Designing a minibinder against a Bacillaceae thioesterase

The starting design is a 71-residue minibinder, and modelling finds no definite way for it to sit on its target, a thioesterase from Bacillaceae. All structures and binding changes described here are computed predictions, not laboratory measurements.

Target sequence, which may be one domain of the protein: MHKKHQIEVYVRFSETDAVGHVNNTSYFLYFEEARTKLFYEILPNRNKQSSMILASIHCDYVAPAFAGEELVVTTEVSNIGRKSFELQHLLTKKMDGKLVAKASCVTVCYNFIDDHSILIPEHLRDNLKKYQPLALLSKTEEGVHDF

Starting binder sequence: MRYSIDATFPQEGGRLSATARISFYDDDDDAAERAARALARFMRDKGYDDVTVEFEDRDGKLRTFKSRFRR

Structure prediction before any mutation:
Amino acid sequence: MHKKHQIEVYVRFSETDAVGHVNNTSYFLYFEEARTKLFYEILPNRNKQSSMILASIHCDYVAPAFAGEELVVTTEVSNIGRKSFELQHLLTKKMDGKLVAKASCVTVCYNFIDDHSILIPEHLRDNLKKYQPLALLSKTEEGVHDF
Amino acid sequence: MRYSIDATFPQEGGRLSATARISFYDDDDDAAERAARALARFMRDKGYDDVTVEFEDRDGKLRTFKSRFRR
Repeated sequence: MHKKHQIEVYVRFSETDAVGHVNNTSYFLYFEEARTKLFYEILPNRNKQSSMILASIHCDYVAPAFAGEELVVTTEVSNIGRKSFELQHLLTKKMDGKLVAKASCVTVCYNFIDDHSILIPEHLRDNLKKYQPLALLSKTEEGVHDF
Repeated sequence: MRYSIDATFPQEGGRLSATARISFYDDDDDAAERAARALARFMRDKGYDDVTVEFEDRDGKLRTFKSRFRR
């Protein structure tokens, strides 16, 4: 069973530059909001001993967005490794589906008390699979390796 | 040209060096520099003290920016 995780974002004037385009860093906030809401669903018992950190994010800005627009962030799991997993984010305009930006990020399961990476807990792994498209499930078992 | 703004920063605990990258199309090194400085400030505001941001300018020269240092 495959799910898509989606949130809607309304672009506020404060999130734009003087010419009305969304600031470069505002896109990171939209993607962060999407990840935060997803993580509330897939790891509800998050604590300092069993948590996650962002290891990398690559954001590709494709087209401008403007104050007053509504955008949608769609998130899918593109890879599940031993201690890490990869998310794909698409930022599109709600009005016509036009691509504004896309991102890939690597998230590492982490113990903040003992300061080391941990294996993905089985419960989290099962929940991540719900957001992984079927085509990607057959692609590879090899995930993003530990850092 | 396509700019790639690469930030490297430590995660809490200090053992992991994480990366963030912004890519966009422009022909203006000043726009790329503004983006790099904005990314550095954004990362510092998120609590990272030791952020290095780099991009390659139109002449192929690597420009490097660091967050504000602490003593």

Each variant is made from the running best and compared with it, beginning with the starting design. Replacements are always in the binder.

Does changing Leu16 to Tyr, Arg21 to Tyr and Ala38 to Ser help or hurt?

Result: It hurts predicted binding. The replacements lie in a loop, the second strand and the first helix, respectively. Neither design can be placed reliably on the target, so contacts cannot explain the loss.

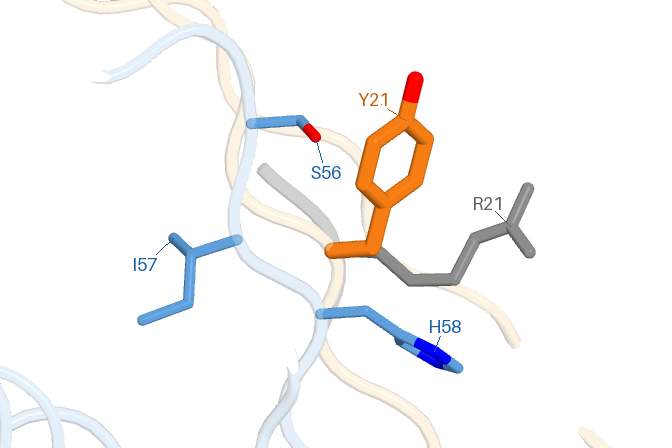
Arg21 to Tyr near target Ser56, Ile57 and His58, with the old side chain gray, the new one orange and target residues blue. Each close-up shows one of several predicted models, with close polar atoms joined by dashes; the text follows the consensus of the predictions, so the two can differ.

Is Leu16 to Phe bad news for binding?

Result: Neither good nor bad; predicted binding is about the same. A larger, aromatic side chain in this loop leaves the binder's placement unresolved, and the starting design remains the running best.

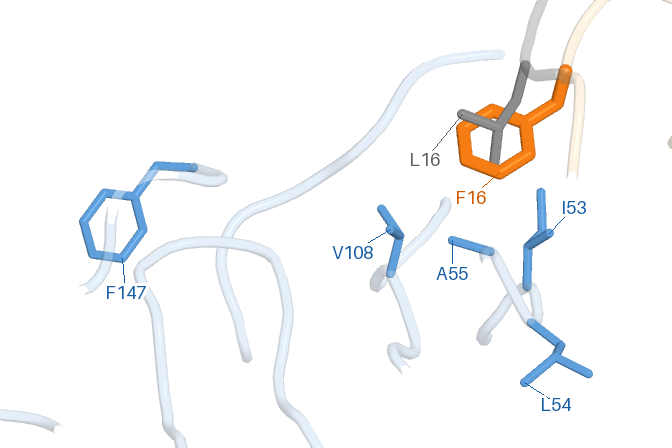
Leu16 to Phe near target Ile53, Leu54, Ala55, Val108 and Phe147.

Do Leu16 to Val, Ala35 to Leu and Leu39 to Asn make this a weaker binder?

Result: Yes, it is predicted to be weaker. The loop side chain shrinks, while the first helix gains bulk at one position and polarity at another. With the binding mode still uncertain, no single replacement can be blamed, and none is kept.

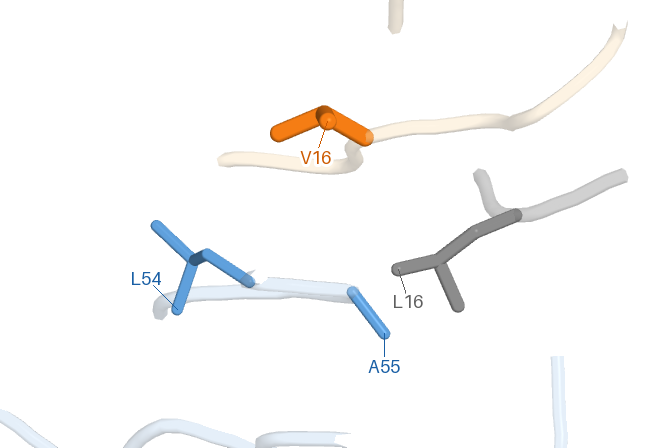
Leu16 to Val near target Leu54 and Ala55, with the old binder laid onto the new pose.

Gain, loss or no change from Gln11 to Tyr with Gly14 to Leu?

Result: A predicted gain, and this variant becomes the running best. The binder now takes a definite position, with both new loop residues touching the target. Tyr11 rests against target Ile53 and hydrogen-bonds to the backbone of Leu54, while Leu14 meets target Tyr110, Phe112 and Asp115. The added hydrophobic surface plausibly anchors the loop, though the two contributions cannot be separated.

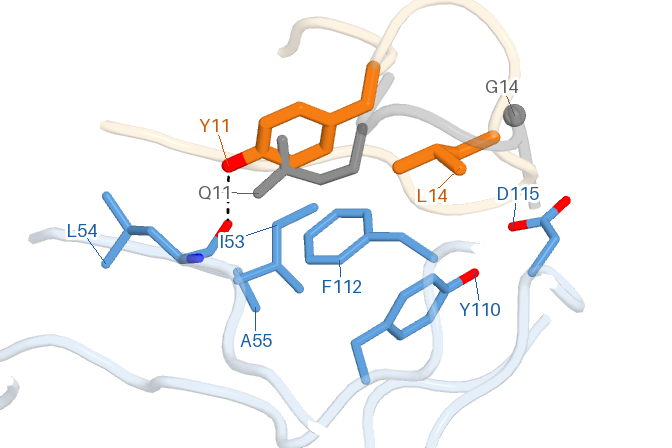
Gln11 to Tyr and Gly14 to Leu near target Ile53, Leu54, Tyr110, Phe112 and Asp115.

What does Thr19 to Lys do to binding?

Result: Nothing notable; predicted binding holds steady. This part of the binder's second strand pairs with a target strand through backbone hydrogen bonds to Ala55 and Ile57. Lysine makes the same bonds, which probably explains why it is tolerated. Thr19 stays.

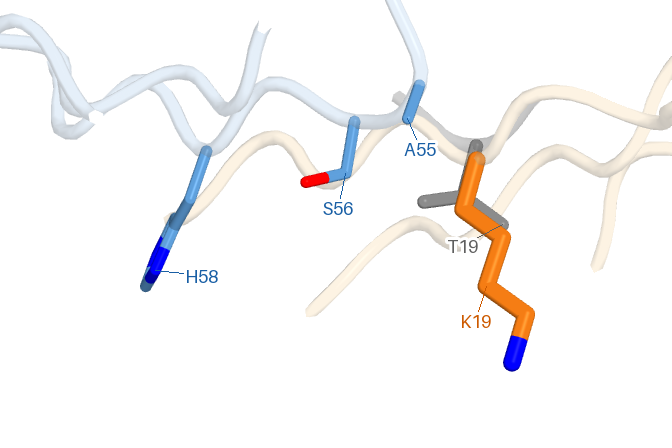
Thr19 to Lys near target Ala55, Ser56 and His58.

Does Arg21 to Leu help or hurt?

Result: It hurts predicted binding badly. Arg21, also in the second strand, pairs its backbone with target Ile57 and Cys59 and lies against His58. With leucine, the binder no longer has a dependable placement. A shorter, branched, uncharged side chain may be a poor substitute for arginine alongside that histidine.

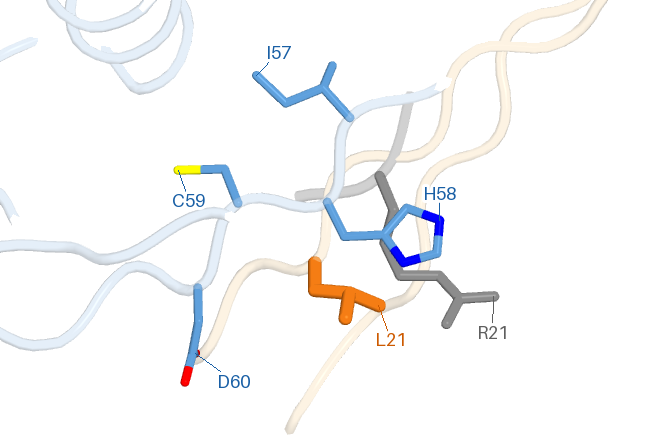
Arg21 to Leu near target Ile57, His58, Cys59 and Asp60, with the variant laid onto the earlier design's pose.

Is Arg21 to Ala bad news for binding?

Result: Yes, very bad news in the prediction. Again the binder's position becomes uncertain. Alanine could in principle make the same backbone bonds, so the losses with both alanine and leucine suggest that arginine's reach or charge matters. Arg21 is retained.

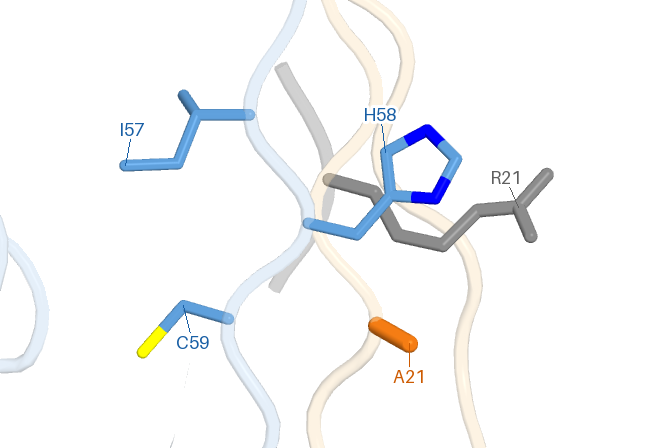
Arg21 to Ala near target Ile57, His58 and Cys59, with the variant laid onto the earlier design's pose.

With Tyr11 and Leu14 present, does Leu16 to Phe make this a weaker binder?

Result: Not weaker; it is predicted to be stronger, and Phe16 is carried forward. Leucine touches target Ile53 and Phe147, whereas the ring spreads across Ile53, Leu54, Ala55, Val108 and Tyr110, a largely hydrophobic patch. Elsewhere, binder Ser23 gains a hydrogen bond to target Asp60, binder Tyr48 gains one to the backbone of target Leu54, and binder Phe42 meets target Glu32. Binder Leu14 gives up target Tyr110.

The same replacement makes no notable difference in the starting design, so the ring probably pays off only once its loop is anchored.

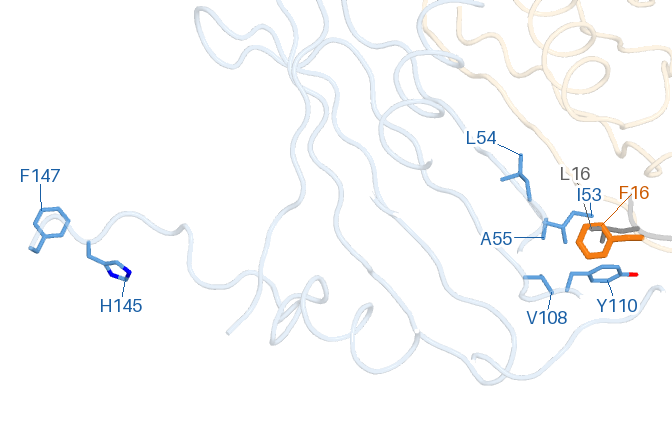
Leu16 to Phe near target Ile53, Leu54, Ala55, Val108, Tyr110 and Phe147.

Gain, loss or no change from Ala18 to Leu, Ala35 to Leu and Lys46 to Arg?

Result: A large predicted loss, with no settled binding mode. In the running best, Ala18 in the second strand sits against target Ala55. In the helix, Ala35 grazes target Asn24 and Lys46 forms a salt bridge with target Glu32. Leucine at position 18 may crowd the paired strands, but either helix replacement could also be responsible.

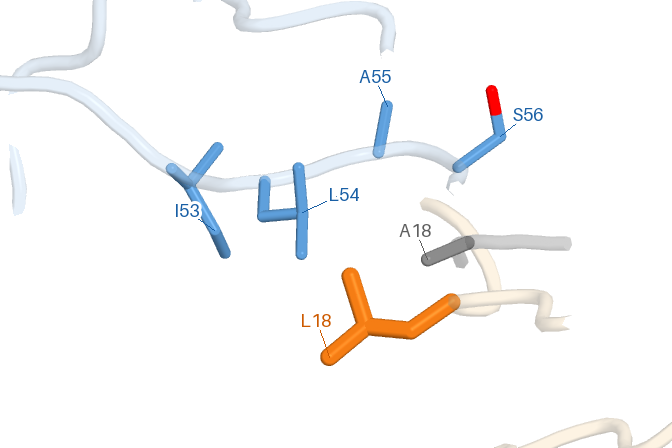
Ala18 to Leu near target Ile53, Leu54, Ala55 and Ser56.

What does Ile22 to Phe do to binding?

Result: It weakens predicted binding. Ile22, in the second strand, contacts target Phe28 and Tyr61, and phenylalanine adds Asn24 and Cys59. However, binder Ser23 loses its hydrogen bond to target Asp60, and binder Phe42 parts from target Glu32. Accommodating the ring may cost more elsewhere than it earns locally, and the running best is unchanged.

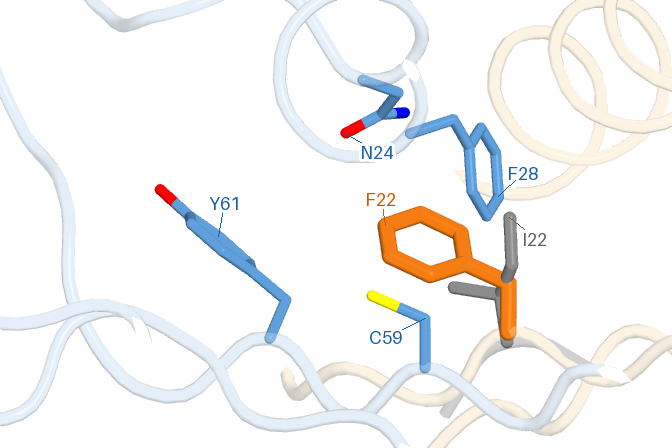
Ile22 to Phe near target Asn24, Phe28, Cys59 and Tyr61.

Does Thr19 to Tyr with Ser23 to Thr help or hurt?

Result: It hurts predicted binding greatly. Both strand positions keep their backbone pairing, Thr23 still hydrogen-bonds to target Asp60, and Tyr19 adds contact with target Ser56 and His58. Around target Leu54, binder Phe16 and Tyr48 lose their contacts while binder Tyr11 picks up a hydrogen bond to its backbone. These shifts do not clearly explain so large a loss.

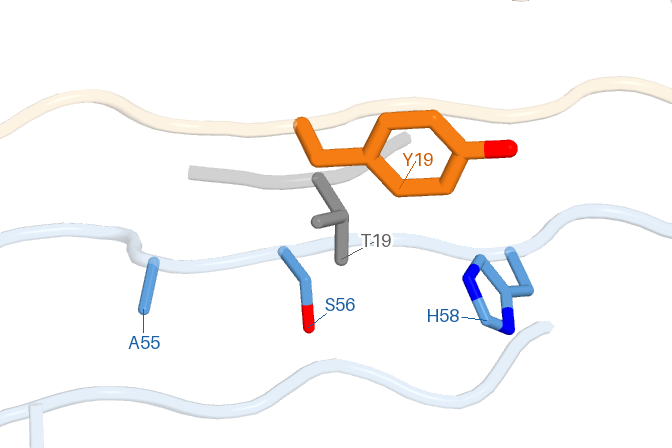
Thr19 to Tyr near target Ala55, Ser56 and His58.

Is the combination of Ile22 to Phe, Ala35 to Glu and Tyr48 to His bad news for binding?

Result: No, it is good news for predicted binding, and all three join the running best. Phe22 nestles among target Asn24, Tyr27, Phe28, Cys59 and Tyr61. Glu35 reaches from the helix to hydrogen-bond with target Asn24, which alanine only brushes. His48, in a loop, makes no lasting target contact, giving up tyrosine's bond to the backbone of target Leu54.

Binder Tyr11 now bonds to that backbone, while Phe16 loses touch with Leu54. Binder Phe42 trades target Glu32 for Thr25, and Ser23 loses its bond to target Asp60. Since Phe22 alone is unfavorable, one or both of its companions must make the difference. The new Glu35 bond is a plausible reason, but no variant isolates it.

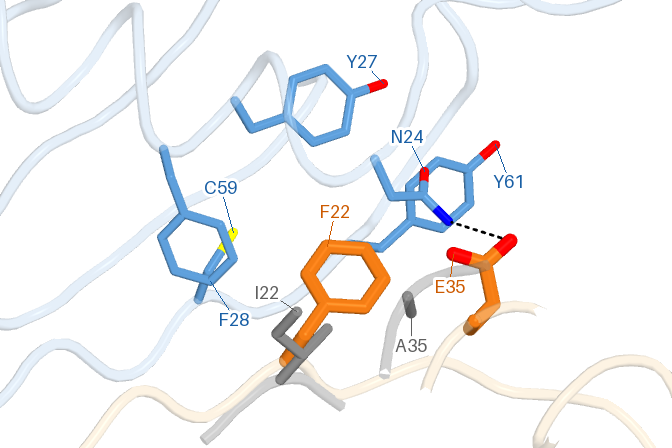
Ile22 to Phe and Ala35 to Glu near target Asn24, Tyr27, Phe28, Cys59 and Tyr61.

Do Arg2 to Ser, Tyr11 to Trp and Phe16 to Leu make this a weaker binder?

Result: Yes, far weaker in the prediction, and its placement becomes unreliable. Serine cannot make the salt bridge that Arg2, in the first strand, forms with target Asp60. Tryptophan is bulkier than Tyr11 and lacks its hydroxyl, and Leu16 undoes an earlier gain at the hydrophobic patch. Each could contribute, in unknown proportions.

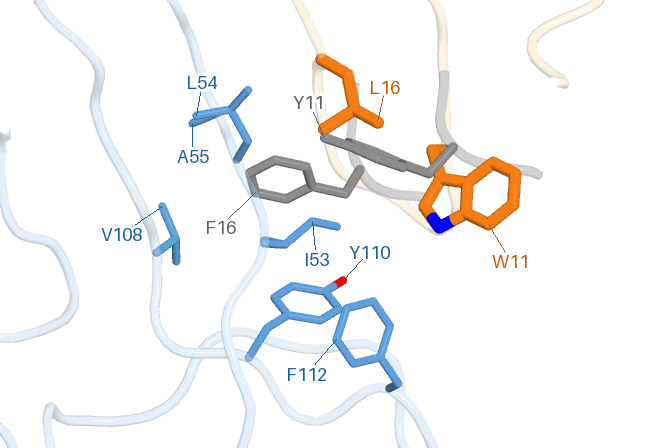
Phe16 to Leu and Tyr11 to Trp near target Ile53, Leu54, Ala55, Val108 and Tyr110, with the variant laid onto the earlier design's pose.

Gain, loss or no change from Thr19 to Lys, Ser23 to Asn and Ala38 to Leu?

Result: A large loss in computed binding. The strand pairing survives, and Asn23 both touches and hydrogen-bonds to target Asp60. In the helix, Leu38 only skims target Thr25, as alanine does. The contacts offer no clear reason for the drop.

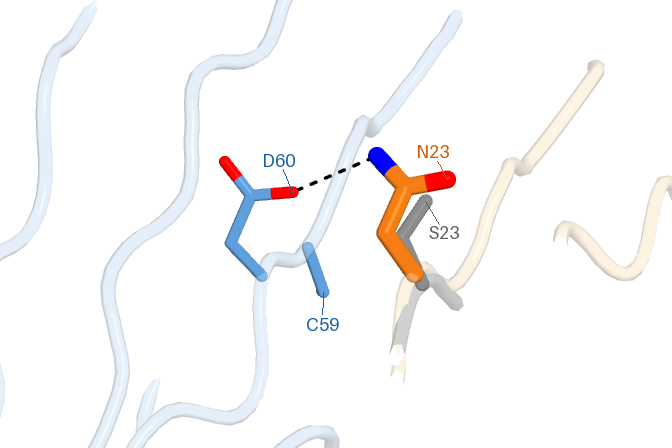
Ser23 to Asn near target Cys59 and Asp60.

What does Leu39 to Phe do to binding?

Result: It is predicted to weaken binding. Either side chain at this helix position leans on target Phe28, so the ring adds bulk without finding a new partner. Leucine may simply fit the space better, and it stays.

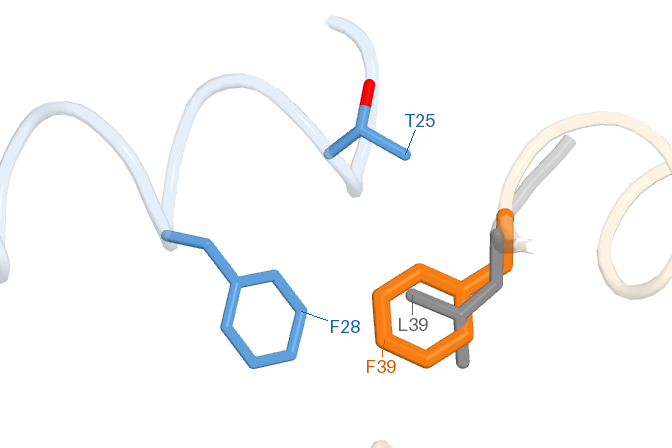
Leu39 to Phe near target Thr25 and Phe28.

Does Ser23 to Asn on its own help or hurt?

Result: It hurts predicted binding. Asparagine keeps the backbone bonds to target Cys59 and Tyr61 and adds packing and a hydrogen bond with Asp60, so the contacts do not explain the decline. The loss is smaller than when Lys19 and Leu38 accompany it, suggesting that one or both add a cost in that combination.

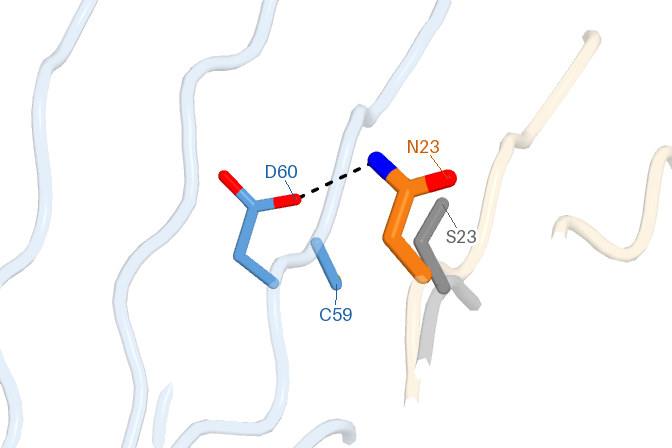
Ser23 to Asn near target Cys59 and Asp60.

Is Ser23 to Asn together with Leu39 to Phe bad news for binding?

Result: Yes, predicted binding is weaker, and neither is kept. Asn23 hydrogen-bonds to target His58 as well as Asp60, but Phe39 makes only glancing contact with target Thr25 and Phe28. Binder Met43 comes against target Phe28, and binder Phe22 loses target Tyr27. The extra polar bonds apparently do not make up for the disturbed packing.

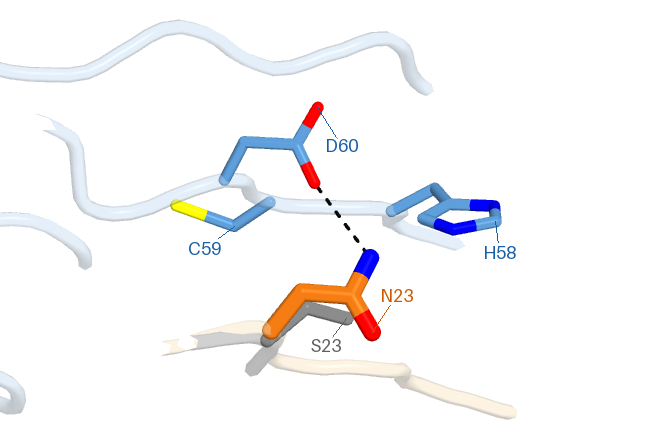
Ser23 to Asn near target His58, Cys59 and Asp60.

The best design overall carries Gln11 to Tyr, Gly14 to Leu, Leu16 to Phe, Ile22 to Phe, Ala35 to Glu and Tyr48 to His. It is predicted to bind far better than the starting design, and its interface is modelled with confidence.

Final binder sequence: MRYSIDATFPYEGLRFSATARFSFYDDDDDAAEREARALARFMRDKGHDDVTVEFEDRDGKLRTFKSRFRR

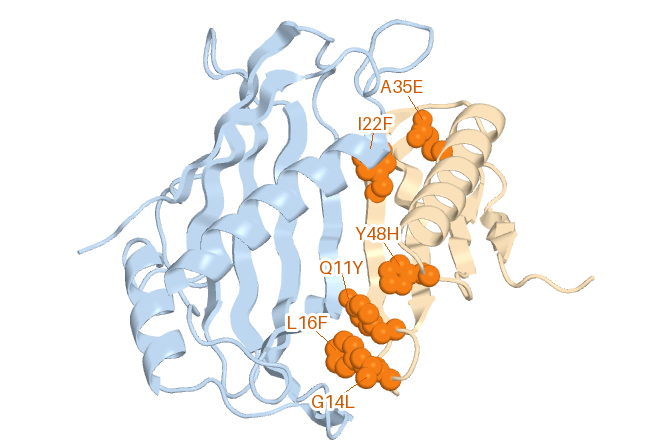
The whole final complex, with the target pale blue, the binder pale orange and side chains that differ from the start as orange spheres.

What does this target want from a binder?

The predictions favor a strand whose backbone, at binder positions 19, 21 and 23, pairs with target Ala55, Ile57, Cys59 and Tyr61. Along it, they favor arginine at 21 against target His58, and an aromatic ring at 22 near target Phe28 and Tyr61 when Glu35 and His48 come with it. The small binder residues Ala18 and Ala20 sit against target Ala55 and Phe28, respectively, and binder Phe24 touches target Tyr61.

In the binder's loop, the predictions favor large hydrophobic side chains: Tyr11 by target Ile53, Leu14 by target Phe112, and Phe16 across target Ile53, Ala55, Val108 and Tyr110. The helix covers target Phe28 with Leu39 and Phe42 and offers Glu35 to target Asn24. Positive side chains complete the modelled interface, with binder Arg2, Arg15 and Lys46 forming salt bridges to target Asp60, Asp115 and Glu32, respectively.

The predictions disfavor leucine or alanine at binder position 21, asparagine at 23 and phenylalanine at 39. Ser2, Trp11, Leu18, Tyr19, Leu35 and Leu38 in the binder also deserve caution, though they appear only in combinations. Extra contacts alone do not ensure stronger predicted binding, and a replacement that is neutral or harmful in one design can be favored once other positions change.